# Editing a nanobody against an actinomycete FMN-binding protein

The target is a pyridoxamine 5'-phosphate oxidase-related FMN-binding protein from Actinomycetes.

Target sequence: MTEGERDRQLQVLDVDECYRLLATEQIGRLGVNAEHYPLIFPVNFALDGTTIVIRTDTGTKLSAADHANVTFEVDQIDRGTRAGWSVLVRGLAEEVTAEHRAELVERTRASGVEPWAPGEHGHWMRLIPQQISGRRIVPGRLPPAFEPAAYP

Starting nanobody, numbered sequentially along the chain: QVQLVESGGGLVQAGGSLRLSCAASRRLSSLDAVAWFRQAPGKEREFVAKILILLDYKTYGDSVKGRFTISRDNAEYLVYLQMDSLKPEDTAVYYCAAAKRGAFEPSAEEFDYWGQGTQVTVSS

Modelled complex:
């Protein structure tokens, strides 16, 4: 840890910046309530506008999230600077199946989510956002002998 | 395909108010964002206001912040621009625009569908 830690700042991110950060990542963490526990699953995702699309080969776990309030989190931390960001989405999850309107099914599948694990076929889920928030920790100012790294 | 039709423009005295409406041919929930832009003669198109539909998240251009309010109706087909404390500098053609996928920058390139525009003239 550097001398700049005492000047370290927490930035609250606006919604547009939260979405720009989400667009740079492909893995997030889906939080669900299943049978008395808050469960967290790493999932592949992509954005379809402001909606988050998740693809998985296991429908059973995500069926418990269908029509439920869920959370979704993505972060990136640079260990060298001990700085980074996190974005949290709260919203309603819905599995999209062939029984939904054709336009919704097409849009969901066209989002481009690629499952990393091999599987027979995917289940698709959309997280309809109700709230999004984010924060960034920026490096502090260094002593005059150093220039602080620019933090975007 | 989304069609957008603006209405509510006209001539108004400085300090007055005007409400613009943008009617969409689809439910707003099928759109990620709706925005208002304006263009005065000889100038580039300027961002005025944006709403991210699902989040009801609103942003404004610096020149109109505090005076203009973007909103939508309960029937989910109309977006409004309430313009208060109008100045002669607000004189322009006002355009409604929509995006089906993300519009996180205040730039016209983010928007896929455009209305024909409605003239607003603010006299001194």

Every structure and binding outcome here is computed, and none has been measured.

## CDR2 and CDR1 near target Val15 and Thr50

The binder's Tyr57, in CDR2, rests against target Val15. Does binding rise after Tyr57→Ile?

Prediction: No, it falls sharply. The candidate has no reliable pose, suggesting that hydrophobicity alone cannot replace tyrosine.

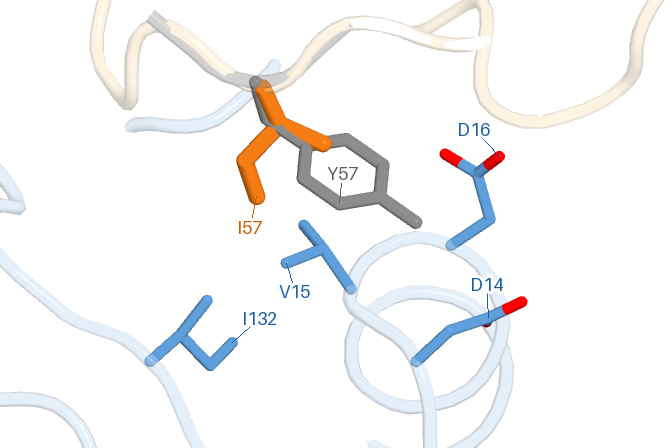
Tyr57→Ile overlaid on the earlier pose near target Val15, with the old side chain gray, the new one orange and target residues blue. In every panel, a dashed line is a polar contact in that particular model; the text goes by what most predictions agree on, which may be fewer bonds.

In CDR1, Asp32 lies against target Gly49 and Thr50, hydrogen-bonding to Thr50's backbone and side chain. How does Asp32→Ile compare with the running best?

Prediction: It probably underperforms badly. No convincing complex emerges, perhaps because isoleucine's side chain cannot hydrogen-bond.

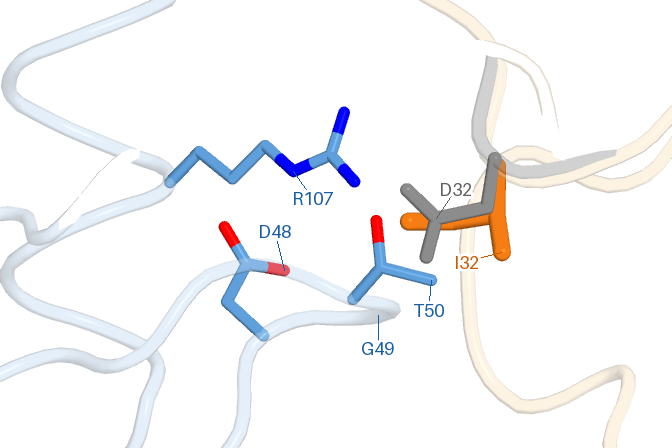
Asp32→Ile overlaid on the earlier pose near target Gly49 and Thr50.

After Asp32→Gln, at that same Thr50 contact, does the binder hold on more or less avidly?

Prediction: Much less avidly, it seems, with no dependable pose. Glutamine can hydrogen-bond, but may be too long for this spot.

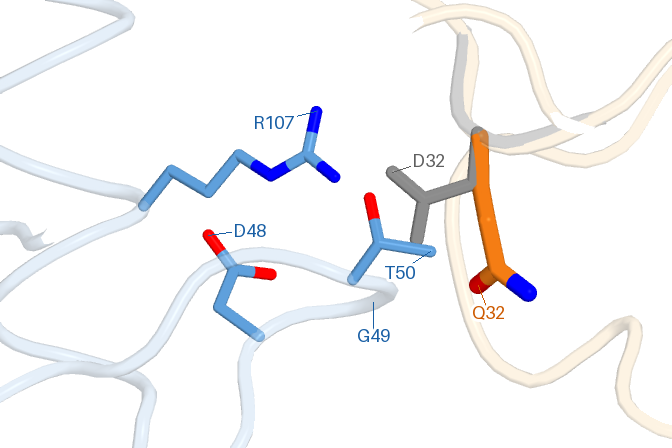
Asp32→Gln overlaid on the earlier pose near target Gly49 and Thr50.

## The charged residues of CDR3

The binder's Arg101 forms a salt bridge with target Asp48. Would Arg101→Lys bind less well than the running best?

Prediction: Yes, far less well. The model cannot place it with confidence. Lysine keeps the charge, so arginine's reach and broad guanidinium group probably matter.

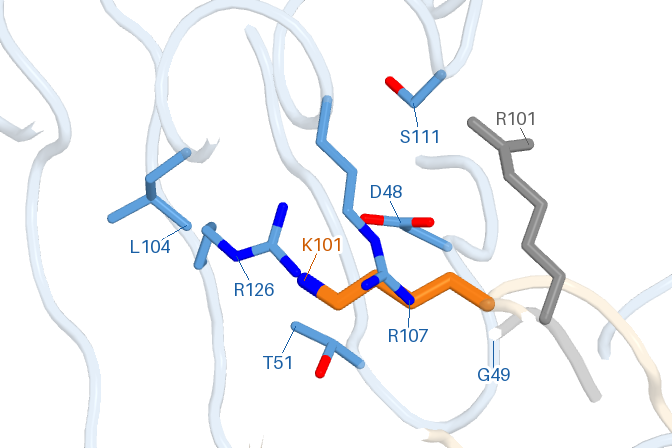
Arg101→Lys overlaid on the earlier pose near target Asp48.

The binder's Glu105 pairs with the oppositely charged Arg20 on a target helix. Is Glu105→Arg a tighter or a looser binder?

Prediction: Much tighter, and it becomes the running best. Arg105 packs against Arg20 despite their like charges. Meanwhile, binder Leu55 loses touch with target Ile132, and binder Lys100 loses its salt bridge to target Glu103. Arginines can stack, but these contacts do not readily explain the gain.

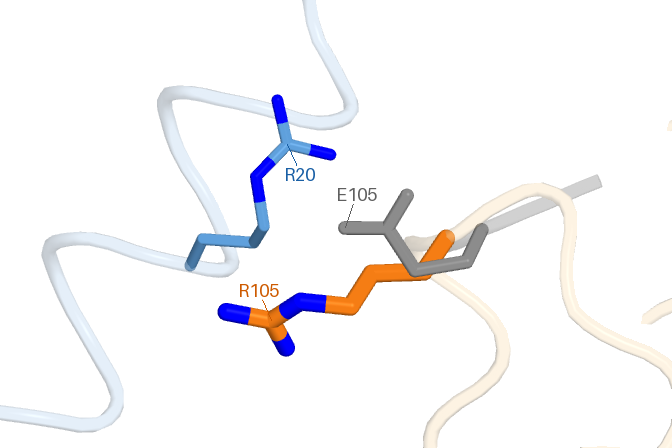
Glu105→Arg beside target Arg20.

## Polar and aromatic contacts across the loops

The binder's Asp32 still touches target Gly49 and hydrogen-bonds to Thr50. Does binding rise after Asp32→Asn?

Prediction: Yes, it rises, and Asn32 joins Arg105 in the running best. Asparagine keeps the Gly49 contact and the bond to Thr50's backbone, though not the one to its side chain. Shedding a negative charge near target Asp48 while keeping the same shape may be what helps.

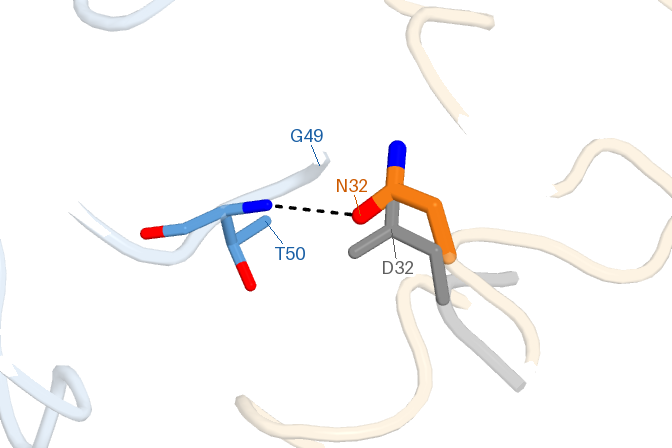
Asp32→Asn beside target Gly49 and Thr50.

How does Tyr57→Phe, at the binder's contact with target Val15, compare with the running best?

Prediction: It probably does far worse, and its pose is uncertain. Only a hydroxyl is removed, so that group appears important, although the Val15 contact does not show why.

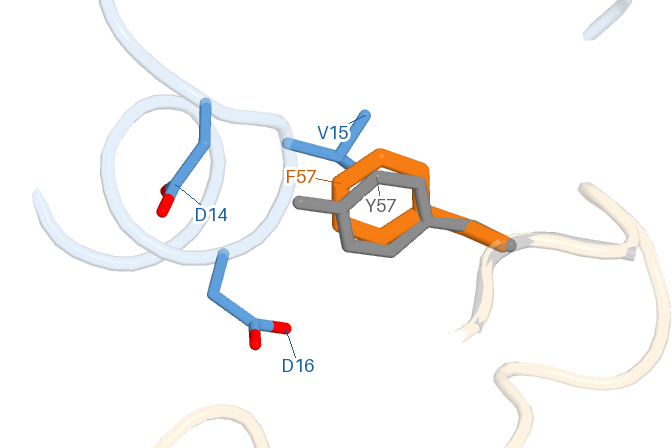
Tyr57→Phe overlaid on the earlier pose near target Asp14, Val15 and Asp16.

In CDR3, Phe104 nestles against target Asp16, Tyr19 and Thr50, with a backbone hydrogen bond to Arg20. After Phe104→His, is binding more or less avid?

Prediction: Far less avid, it seems. Histidine keeps the Asp16, Tyr19 and Arg20 contacts and adds a hydrogen bond to Asp16, but loses Thr50. The site likely prefers a larger, nonpolar ring.

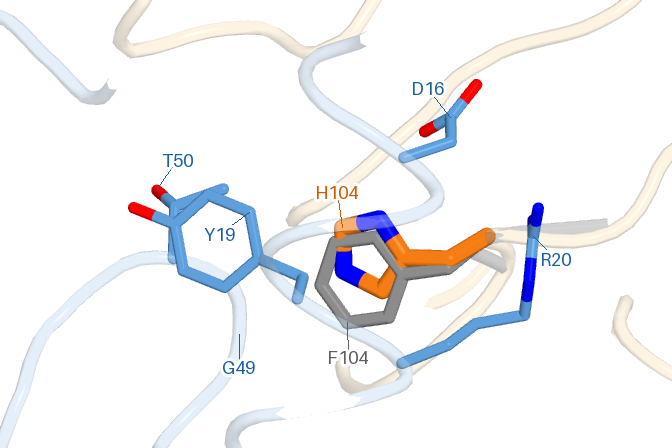
Phe104→His among target Asp16, Tyr19, Arg20 and Thr50.

The binder's Arg105 leans on target Arg20. Would Arg105→Asp bind less well?

Prediction: Yes, much less well, with no trustworthy pose. Both acids tried here trail arginine, perhaps because target Asp16 and Glu17 lie nearby.

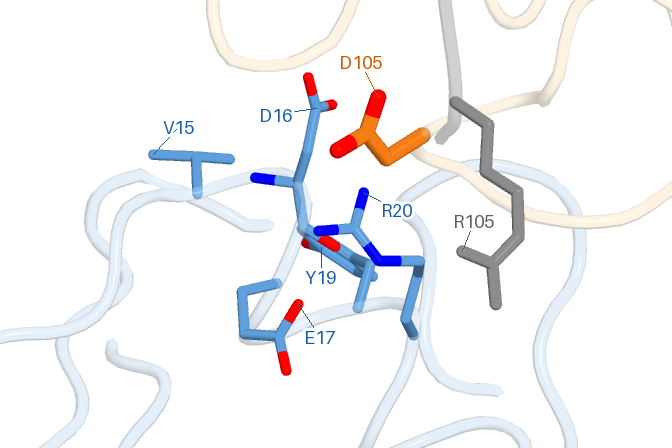
Arg105→Asp overlaid on the earlier pose near target Asp16, Glu17 and Arg20.

## Around the target's Gly49–Thr50 loop

The binder's Asn32 touches Gly49 and hydrogen-bonds to Thr50's backbone. Is Asn32→Ile tighter or looser than the running best?

Prediction: Looser. Isoleucine keeps Gly49 but gives up the hydrogen bond, which may have steadied the neighboring contacts. Binder Leu55 also loses target Thr50, and binder Arg101 loses its bridge to Asp48.

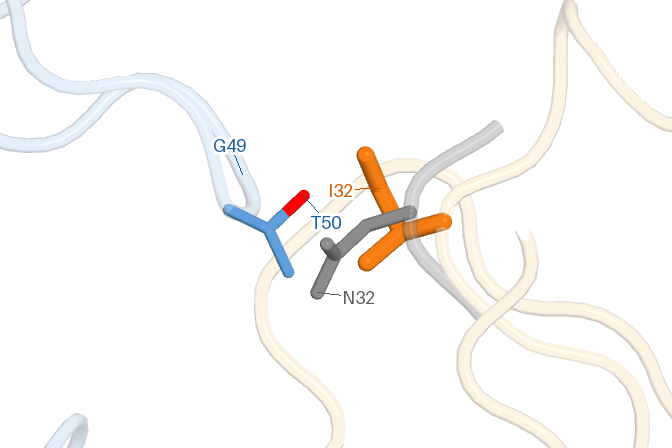
Asn32→Ile beside target Gly49 and Thr50.

Does binding rise after Asn32→Leu, at the same contact with Gly49 and Thr50?

Prediction: No, it drops steeply. Leucine touches only Gly49. It is close to asparagine in shape, so the missing polar group is the likely cause.

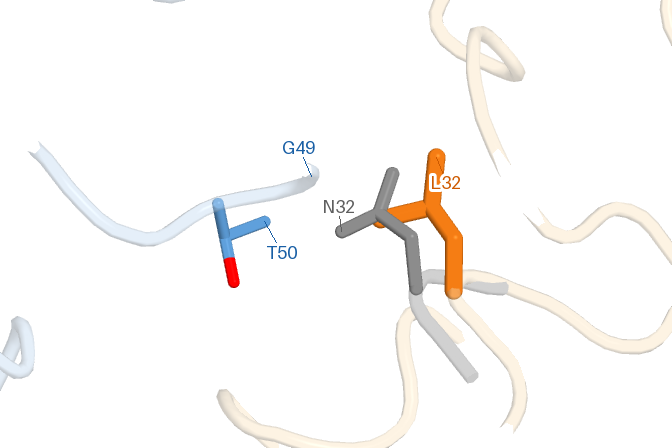
Asn32→Leu beside target Gly49 and Thr50.

In CDR2, Leu52 only grazes target Val15, Asp16 and Thr50. How does Leu52→Ala compare with the running best?

Prediction: It probably falls far short, and no credible pose is found. Such light contacts hardly explain this, though leucine may fill space or brace the binder's loops.

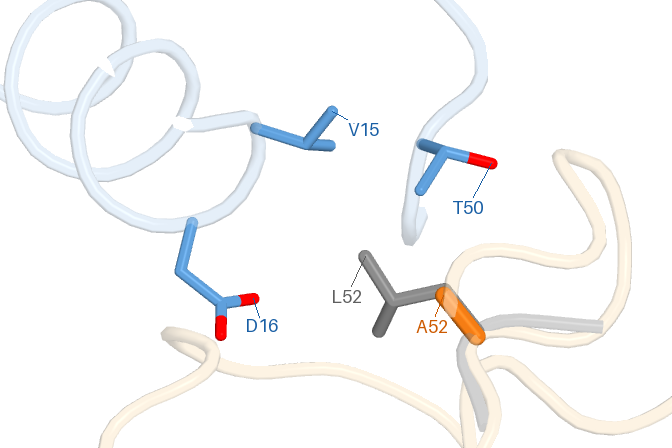
Leu52→Ala overlaid on the earlier pose near target Val15, Asp16 and Thr50.

The binder's Phe104 sits among target Asp16, Tyr19 and Thr50. After Phe104→Gly, is binding more or less avid?

Prediction: Much less avid, apparently, and the placement is unreliable. Removing the side chain probably leaves a gap and loosens CDR3.

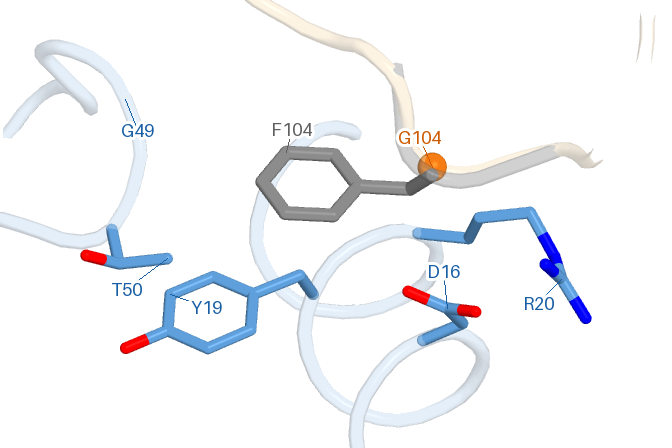
Phe104→Gly overlaid on the earlier pose near target Asp16, Tyr19 and Thr50.

Would Phe104→Val, facing those same target residues, bind less well?

Prediction: Yes, by a wide margin, again without a clear pose. Valine is nonpolar but probably too short to span the site.

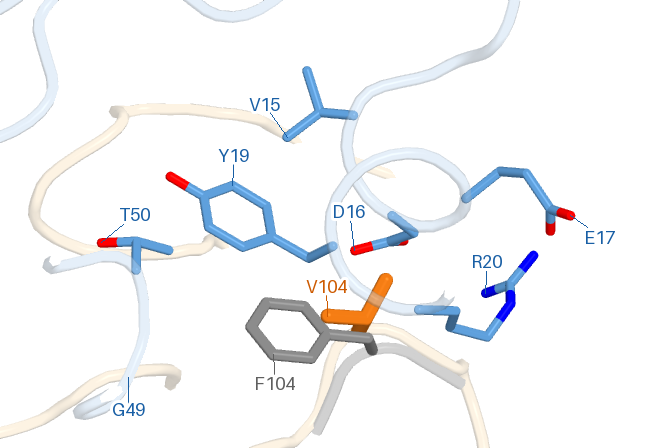
Phe104→Val overlaid on the earlier pose near target Asp16, Tyr19 and Thr50.

## CDR1 beside target Arg107

The binder's Ser30 just brushes Arg107 on a target helix. Is Ser30→Trp tighter or looser than the running best?

Prediction: Tighter, and the edit is kept. Tryptophan packs against and hydrogen-bonds to target Glu103, and makes a backbone hydrogen bond with Arg107. Binder Lys100 also gains packing against Arg107. The large indole probably engages surface that serine could not reach.

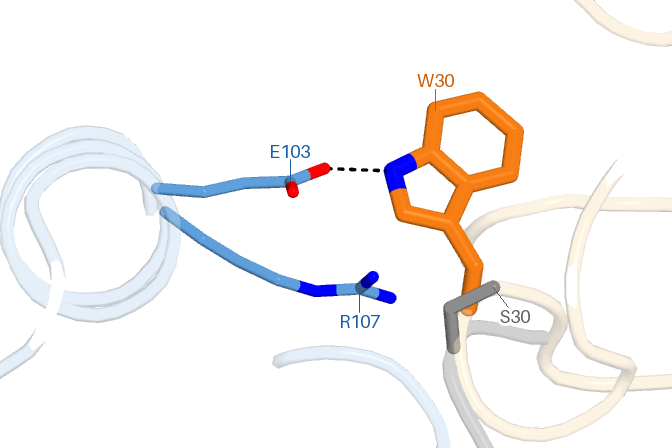
Ser30→Trp beside target Glu103 and Arg107.

## What this target wants from a binder

The overall best combines Glu105→Arg, Asp32→Asn and Ser30→Trp. It has a confidently modelled interface and is predicted to bind far better than the starting nanobody.

Final sequence: QVQLVESGGGLVQAGGSLRLSCAASRRLSWLNAVAWFRQAPGKEREFVAKILILLDYKTYGDSVKGRFTISRDNAEYLVYLQMDSLKPEDTAVYYCAAAKRGAFRPSAEEFDYWGQGTQVTVSS

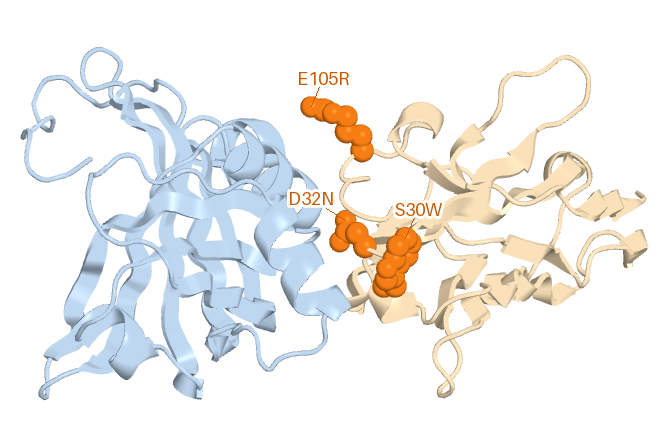
The final complex, with the target pale blue, the binder pale orange and the side chains that differ from the start as orange spheres.

In CDR1, the predictions favor tryptophan at 30, against target Glu103, and a short, neutral, polar side chain at 32, where asparagine bonds to the backbone of target Thr50. In CDR2, they favor keeping Leu52, and Tyr57 with its hydroxyl. In CDR3, they favor Arg101 opposite target Asp48, a large nonpolar ring at 104 against target Tyr19 and Thr50, and arginine at 105 beside target Arg20.

Other modelled contacts go untested. Binder Arg26 and Lys50 form salt bridges with target Glu103 and Asp16 respectively, Leu54 and Leu55 pack around target Pro129, and Lys100 meets target Arg107.

The predictions argue against longer or hydrophobic side chains at 32, smaller ones at 52 or 104, and acids at 105. They also warn against assuming that similar residues are interchangeable, since Tyr57→Phe and Arg101→Lys both bring large predicted losses.